# Tuning a minibinder against PTS glucose transporter subunit IIA

The starting design was a 72-residue minibinder that rested its beta strands against PTS glucose transporter subunit IIA from Bacillota. All structures and binding effects described here were computed, not measured.

Target sequence: MLKKLFGKKEEAPKNIEIKSPLSGNLLTLEEVPDPVFSQKMMGDGIAIEPTEGKVVSPIDGEVVQVFPTKHAIGLKAKNGAEILIHIGLETVSMEGNGFDAHVSEGSKVSVGDPLVTFDLDLVKSEAKSIITPVIITNGDDLAGIEKKSASTVQAGQDTVMDVSSK

Starting binder: RERTFRIILSFRKRNEDGNTVVSLFMFVEEPDGEVRLVNYEFEFDGDELVDAESDDPSDEEAYEAALAYARR

Co-folded model of the target and the binder:
Amino acid sequence: MLKKLFGKKEEAPKNIEIKSPLSGNLLTLEEVPDPVFSQKMMGDGIAIEPTEGKVVSPIDGEVVQVFPTKHAIGLKAKNGAEILIHIGLETVSMEGNGFDAHVSEGSKVSVGDPLVTFDLDLVKSEAKSIITPVIITNGDDLAGIEKKSASTVQAGQDTVMDVSSK
Amino acid sequence: RERTFRIILSFRKRNEDGNTVVSLFMFVEEPDGEVRLVNYEFEFDGDELVDAESDDPSDEEAYEAALAYARR
């Protein structure tokens, strides 16, 4: 029996767009005031200085990690790119105060789906910075990462990176 | 000046034996300004440490700082 006569196999995309997970100012990693990120110790990427306390999915894929303090979330895109969103700097020390996760590990997500909301004013007052790195953690497994430039971005709308699988 | 240790990320999961595995990434800054990121994994049976792995197993002070955090 033909599968719906003219159905075709669905294949994982080789290239994907990474949408901005936050609304705010687009920054390079070199502009992040934390050597963990600015020296790319966790991978290549970009950063967002948020104007709103809402984090949405930058990709269609799966939530692979919600960190216990909810200041960070790990995702896997359909082409195998692994993405870390680290909300603010030195925010692990807030011990989850001001963060609310809307997904769990194993959740399937689409671009724009809510992941985390956070109290932007609280992070400004209690953490080192609100600047939020968006990192591709498995760049060595990928063919390339093309970073975009812009002054501002809107969550779930503007592309910040293109990522290609091998 | 003194070395600094700062946890960047940590998470916990339960393995097939029912033990808790704590994984963490710790930023280390040396007095001369050199920096590195070290990954640790600690396996606990209840409160008892039963296994530990590290990217830098020879740095005893960093290990103790990471372990102290993992026990919290």

Along the binder's first strand, Arg6 formed salt bridges with target Asp34 and Glu90, while Ile8 touched target Val36 and made a backbone hydrogen bond to His71. Binder Leu9 nestled among target Met42, Phe67, Leu84 and His86, and binder Phe11 lay against Gln65, Phe67 and Pro68.

The binder's Phe27, on the second strand, joined Val35 and Leu37, on the third, to cover a hydrophobic patch of target Pro35, Val36, Met41 and Met42. At the binder's tail, Arg72 paired with target Glu95.

## Design 1: S10P and F27A

Here's the takeaway for S10P with F27A: predicted binding improved. Binder Ser10 had only grazed target Phe67 and Pro68, whereas proline settled against Val92. Alanine gave up most of Phe27's packing, but binder Val35 now reached target Pro35, and Leu37 reached Val36. Binder Phe11 lost target Phe67, and Arg72 lost its salt bridge.

The new packing may have outweighed the losses, though neither edit could be credited alone. This pair became the running best.

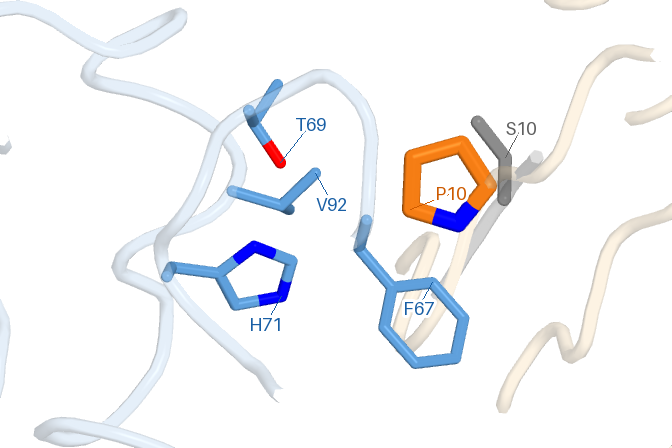
S10P, with the old side chain in gray, the new one in orange, and target Phe67, Thr69, His71 and Val92 in blue. Throughout, dashed lines are the polar contacts of just the one model drawn; only those that persist from model to model count as bonds in the text.

## Design 2: R6H

When R6H was introduced, the computed verdict for binding was severe impairment. Binder Arg6 had bridged target Asp34 and Glu90, and with histidine there, the binder could not be reliably placed. Histidine is shorter and mostly uncharged at neutral pH, so it probably served those carboxylates poorly. Arg6 stayed.

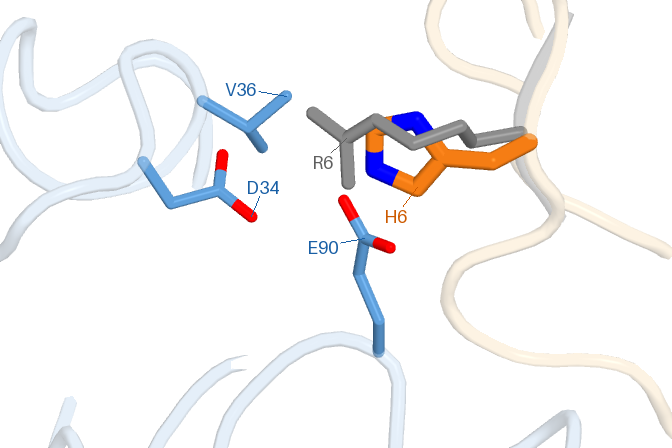
R6H beside target Asp34, Val36 and Glu90.

## Design 3: V35T

With V35T introduced, the binder's predicted affinity held about steady. Threonine kept valine's contact with target Pro35 but lost Met41, while binder Phe11 regained target Phe67. Threonine resembles valine in shape, and its hydroxyl appeared to cost little here. The running best was unchanged.

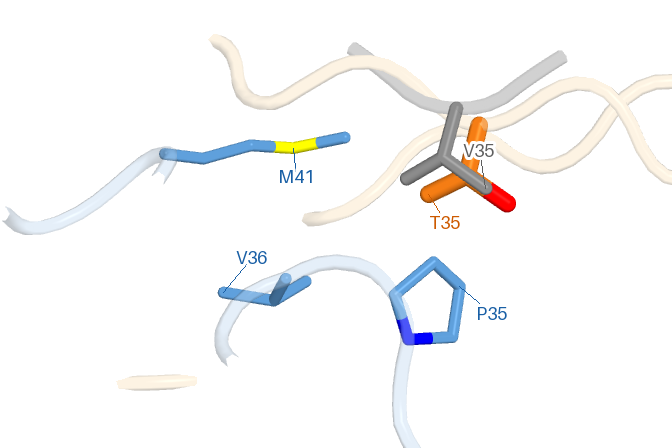
V35T near target Pro35, Val36 and Met41.

## Design 4: R36A and L37M

The takeaway for R36A with L37M was that modelled binding stayed about level. Binder Arg36 had merely brushed target Met41, and alanine made no lasting contact. Binder Met37 preserved leucine's packing with target Val36 and Met41 but not Met42, and Phe11 picked up target Phe67.

Arg36 probably contributed little, while flexible, nonpolar methionine seemed a fair substitute for leucine. Neither edit was kept.

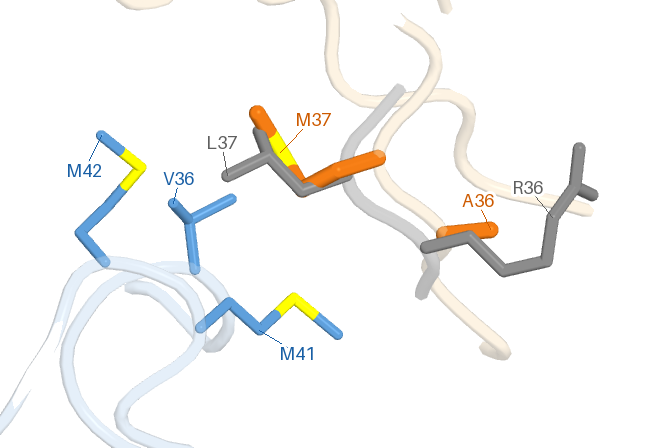
R36A and L37M with target Val36, Met41 and Met42.

## Design 5: R6K

For R6K, the verdict was weaker predicted binding. Lysine retained the salt bridges to target Asp34 and Glu90, but its positive charge sat close to target Lys128. Binder Ile8 also lost touch with target Val36.

Charge alone was apparently not enough: arginine's longer reach and broad guanidinium group may engage the acids with less repulsion. The running best kept arginine.

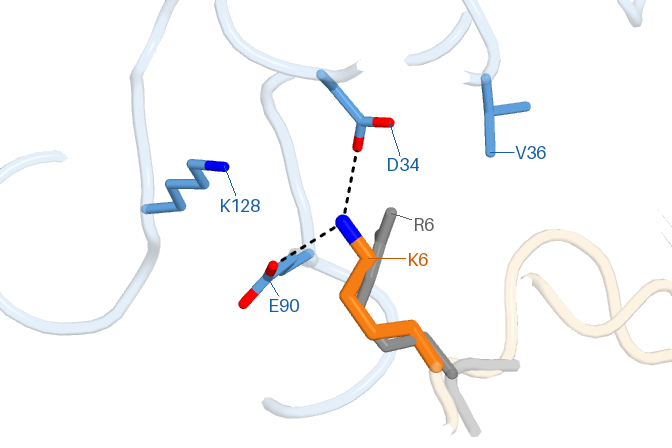
R6K among target Asp34, Val36, Glu90 and Lys128.

## Design 6: I8P

With I8P in place, expected affinity fell sharply. Binder Ile8 had offered side-chain packing against target Val36 and a backbone hydrogen bond to His71, but the variant yielded no dependable bound structure. Proline lacks an amide hydrogen and restricts the backbone, so it may have disturbed both roles. The edit was dropped.

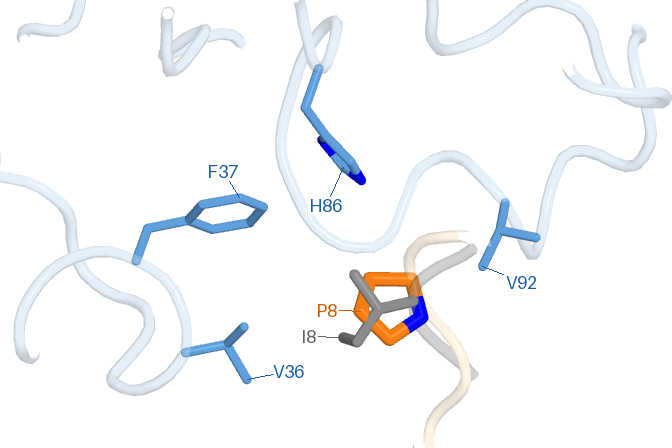
I8P alongside target Val36, Phe37, His86 and Val92.

## Design 7: I8R

Here's the takeaway for I8R: predicted binding deteriorated badly. No trustworthy arrangement of the complex emerged, leaving only the old contacts as a guide. Arginine would put a long, charged side chain where isoleucine had met the target's nonpolar Val36, a likely mismatch in size and polarity. Binder Ile8 remained.

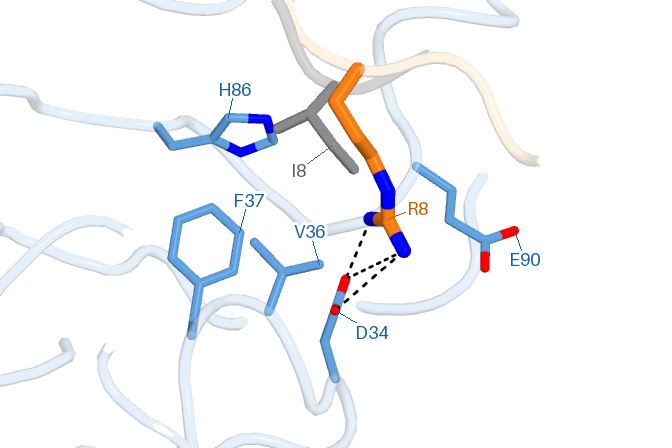
I8R with target Asp34, Val36, Phe37, His86 and Glu90.

## Design 8: I7L and F11V

When I7L and F11V were introduced together, the modelled verdict for binding was impairment. Binder Ile7 had rested against target Val92, which leucine scarcely reached. Binder Val11 kept target Gln65 and added Phe67, and Leu9 gained target His86, but Ile8 lost its backbone hydrogen bond to target His71.

A small shift of the first strand could explain this, although the responsible edit was unclear. Both were set aside.

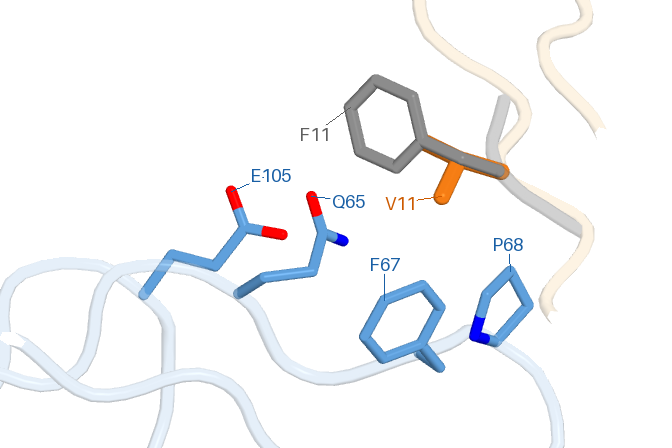
F11V beside target Gln65, Phe67, Pro68 and Glu105.

## Design 9: R6H and L9Y

With R6H and L9Y introduced, computed affinity dropped steeply, and the binder's placement became uncertain. Its Arg6 had paired with target Asp34 and Glu90, and its Leu9 had fitted among Met42, Phe67 and Leu84. Tyrosine might crowd that hydrophobic site, but R6H alone had already caused a large decline, so L9Y's own effect was unknown. The pair was discarded.

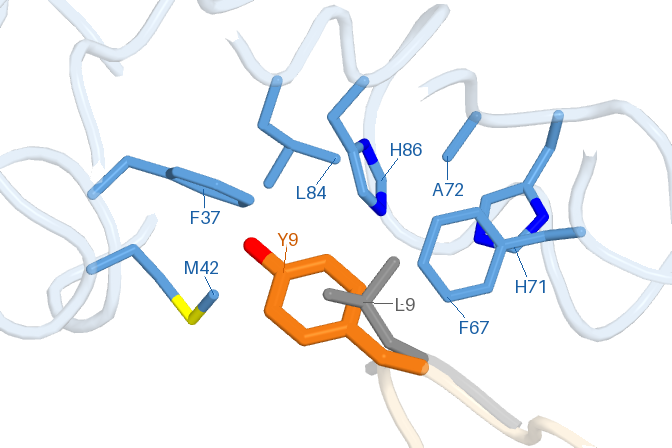
L9Y laid onto the earlier design's pose, among target residues including Met42, Phe67, Leu84 and His86.

## Design 10: L37F

The takeaway for L37F was a large loss of predicted binding. Binder Leu37 had lain across target Val36, Met41 and Met42, whereas the phenylalanine variant found no convincing fit. Since methionine had been tolerated here, the trouble was plausibly the rigid, bulky ring. Leucine was retained.

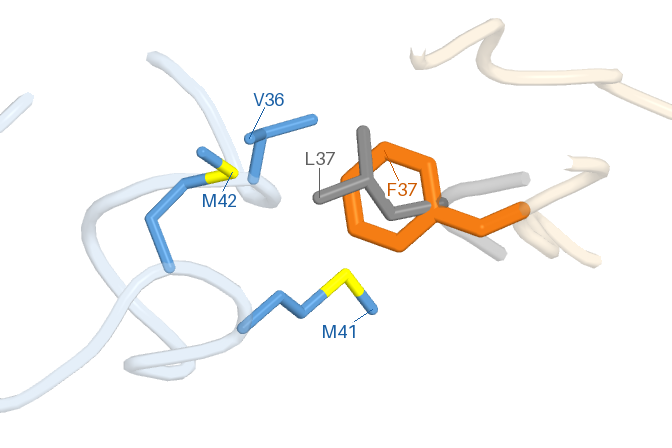
L37F next to target Val36, Met41 and Met42.

## Design 11: I7M

For I7M, the computed verdict was essentially no change in binding. Methionine only skimmed target Val92, where binder Ile7 had packed. That contact therefore looked dispensable, and its loosening was unlikely to explain design 8 by itself. The running best kept isoleucine.

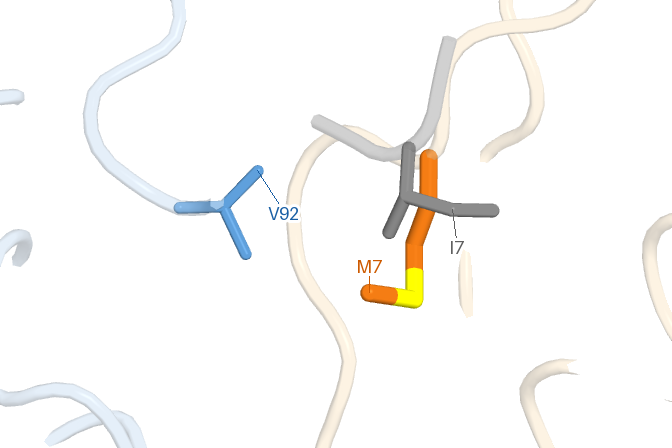
I7M beside target Val92.

## Design 12: I8W

With I8W introduced, predicted affinity plunged. The complex could not be modelled with confidence, so the fate of binder Ile8's contacts with target Val36 and His71 was unreadable. Tryptophan is hydrophobic but much larger, and together with proline and arginine it suggested a site suited to a compact, nonpolar residue on a regular strand. The edit was rejected.

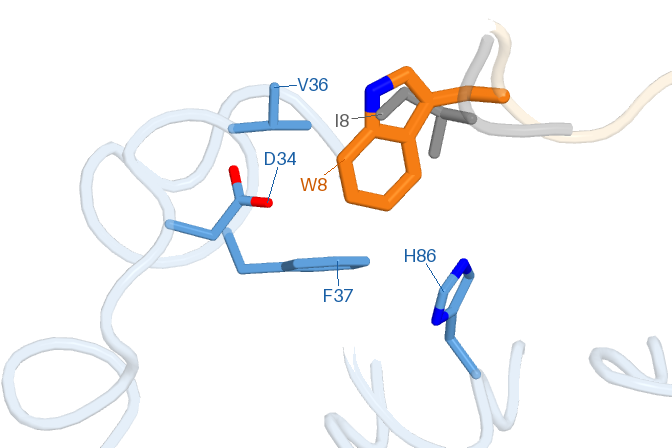
I8W near target Asp34, Val36, Phe37 and His86.

## Design 13: I8W and L37Y

Here's the takeaway for I8W with L37Y: modelled binding deteriorated greatly. Binder Ile8 and Leu37 had both leaned on target Val36, and making them aromatic left no credible bound arrangement. I8W was sufficient for such a decline, so any harm from tyrosine could only be guessed from L37F. Neither edit went forward.

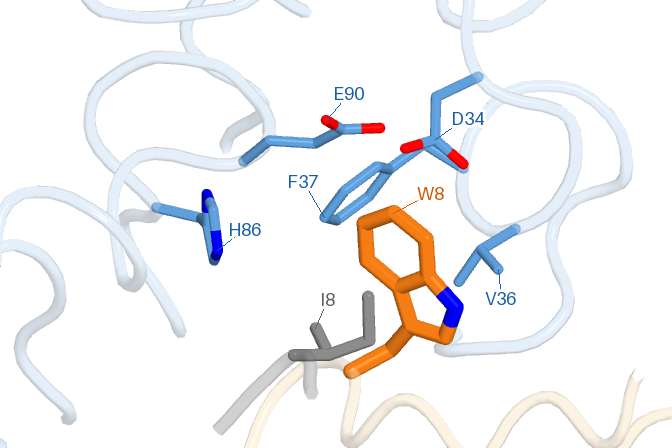
I8W surrounded by target Asp34, Val36, Phe37, His86 and Glu90.

## Design 14: V35P and L37A

Once V35P and L37A were introduced, the verdict was impaired predicted binding. Proline maintained valine's contacts with target Pro35 and Met41. Alanine, however, gave up leucine's hold on target Val36 and Met42 and hardly reached Met41. Binder Arg72 recovered its salt bridge to target Glu95.

Lost packing at binder position 37 seemed the likelier cause, though proline could also have strained the strand. The running best stood.

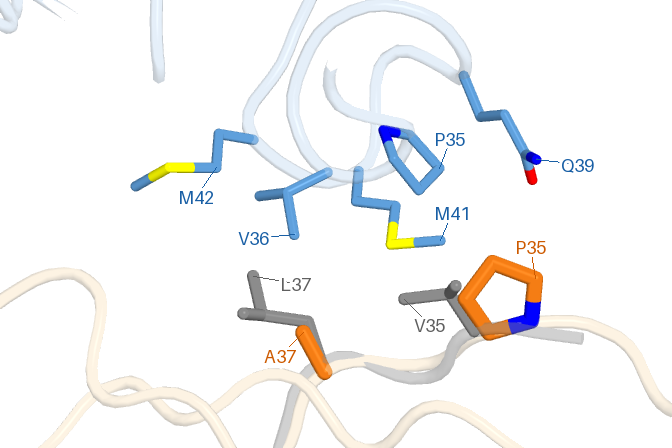
V35P and L37A with target Pro35, Val36, Gln39, Met41 and Met42.

## Design 15: F11L

With F11L introduced, the binder's predicted affinity rose. Leucine lay against target Gln65 just as phenylalanine had, so the local contacts did not explain the gain. Nearby, binder Lys13 formed a new salt bridge with target Glu105, perhaps because the smaller side chain allowed a closer approach. F11L joined S10P and F27A in the running best.

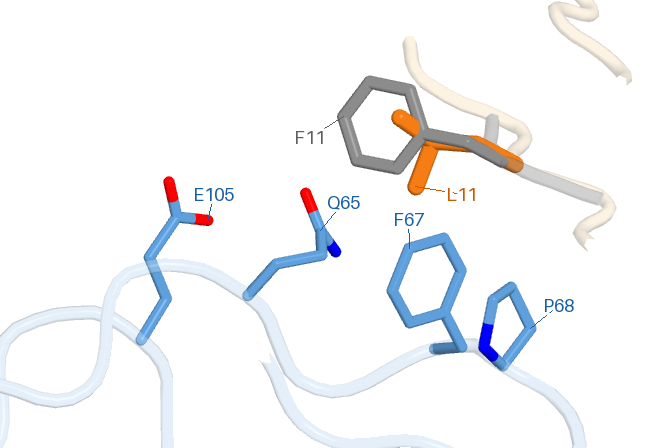
F11L alongside target Gln65, Phe67, Pro68 and Glu105.

## Design 16: V35S

The takeaway for V35S was that expected binding held roughly steady. Like threonine, serine kept valine's contact with target Pro35 and let go of Met41. Binder position 35 apparently did not need a hydrophobic side chain. The edit was not carried forward.

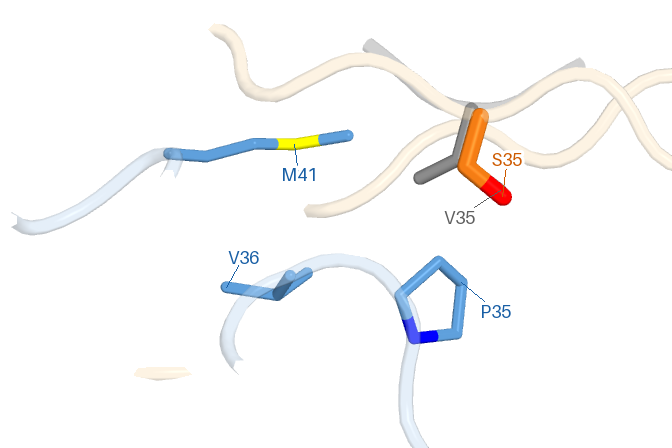
V35S near target Pro35, Val36 and Met41.

## Design 17: P10W

When P10W was introduced, the computed verdict for binding was improvement. Binder Pro10 had touched target Val92, whereas tryptophan lay against Pro68 and Thr69. Binder Leu11 added target Phe67 and Pro68, while Arg6 lost its packing against target Glu90 but kept the salt bridge.

Aromatic rings often stack well on proline, and the broad indole may have helped seat the strand against this target loop. This design became the running best.

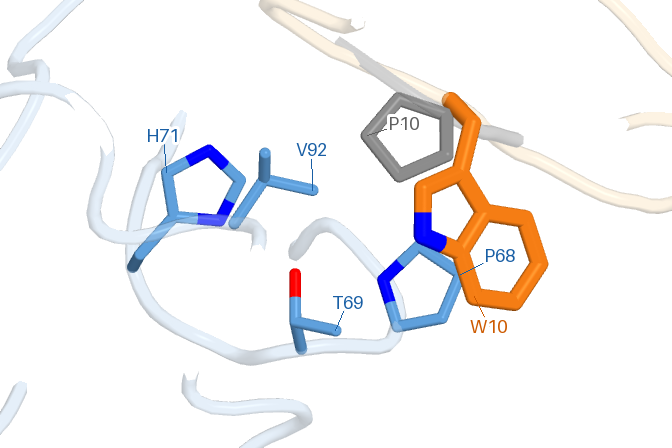
P10W with target Pro68, Thr69, His71 and Val92.

## Design 18: L11V

With L11V in place, modelled affinity was little changed. Valine kept leucine's contacts with target Gln65 and Phe67 but fell short of Pro68, so a smaller aliphatic side chain seemed adequate. The decline in design 8 may thus have come from I7L or from the different neighboring residues. Binder Leu11 stayed.

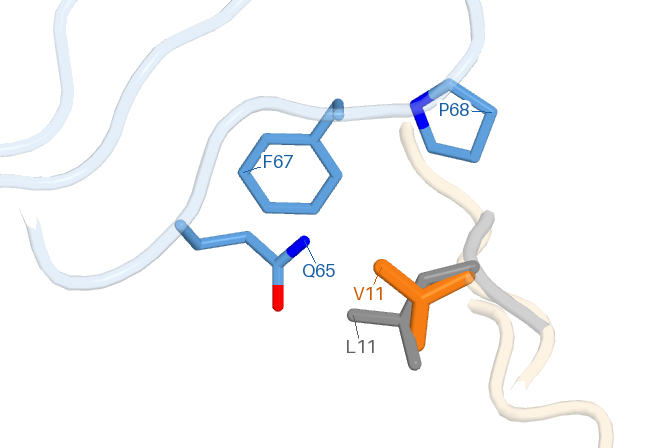
L11V beside target Gln65, Phe67 and Pro68.

## The overall best

Design 17 ranked highest, with predicted binding far better than the start's. It differed from the starting sequence by S10W, F11L and F27A.

Final binder: RERTFRIILWLRKRNEDGNTVVSLFMAVEEPDGEVRLVNYEFEFDGDELVDAESDDPSDEEAYEAALAYARR

In its confidently modelled interface, binder Ile8 packed against target Val36 and Phe37 and made backbone hydrogen bonds to His71 and His86. Binder Phe25 met target Met42, and binder Lys13 now hydrogen-bonded to target Gln65.

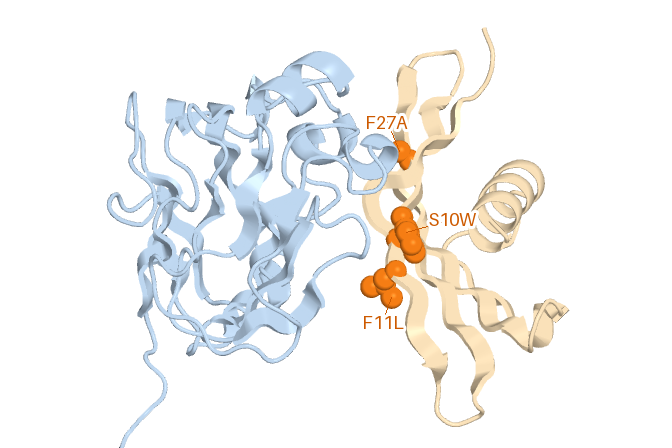
The whole final complex, with the target in pale blue, the binder in pale orange, and side chains that differ from the start as orange spheres.

## What this target wants from a binder

The predictions favor an interface carried by the binder's first strand. They prefer arginine at position 6, facing target Asp34 and Glu90, and isoleucine at position 8, with its backbone available for hydrogen bonding. Binder Leu9 suits the hydrophobic site at target Phe67 and Leu84, although it was never varied alone. Tryptophan at position 10 and leucine or valine at 11 are favored for covering the target's surface from Gln65 to Thr69.

On the binder's third strand, the predictions favor a medium-sized nonpolar residue at position 37, leucine or methionine, against target Val36 and Met41. There is more freedom at binder position 35, which accepted threonine and serine, and apparently at 27 and 36, where alanine was tolerated in paired edits.

The computed results argue against histidine or lysine at binder position 6, against proline, arginine or tryptophan at 8, and against phenylalanine, and probably alanine, at 37.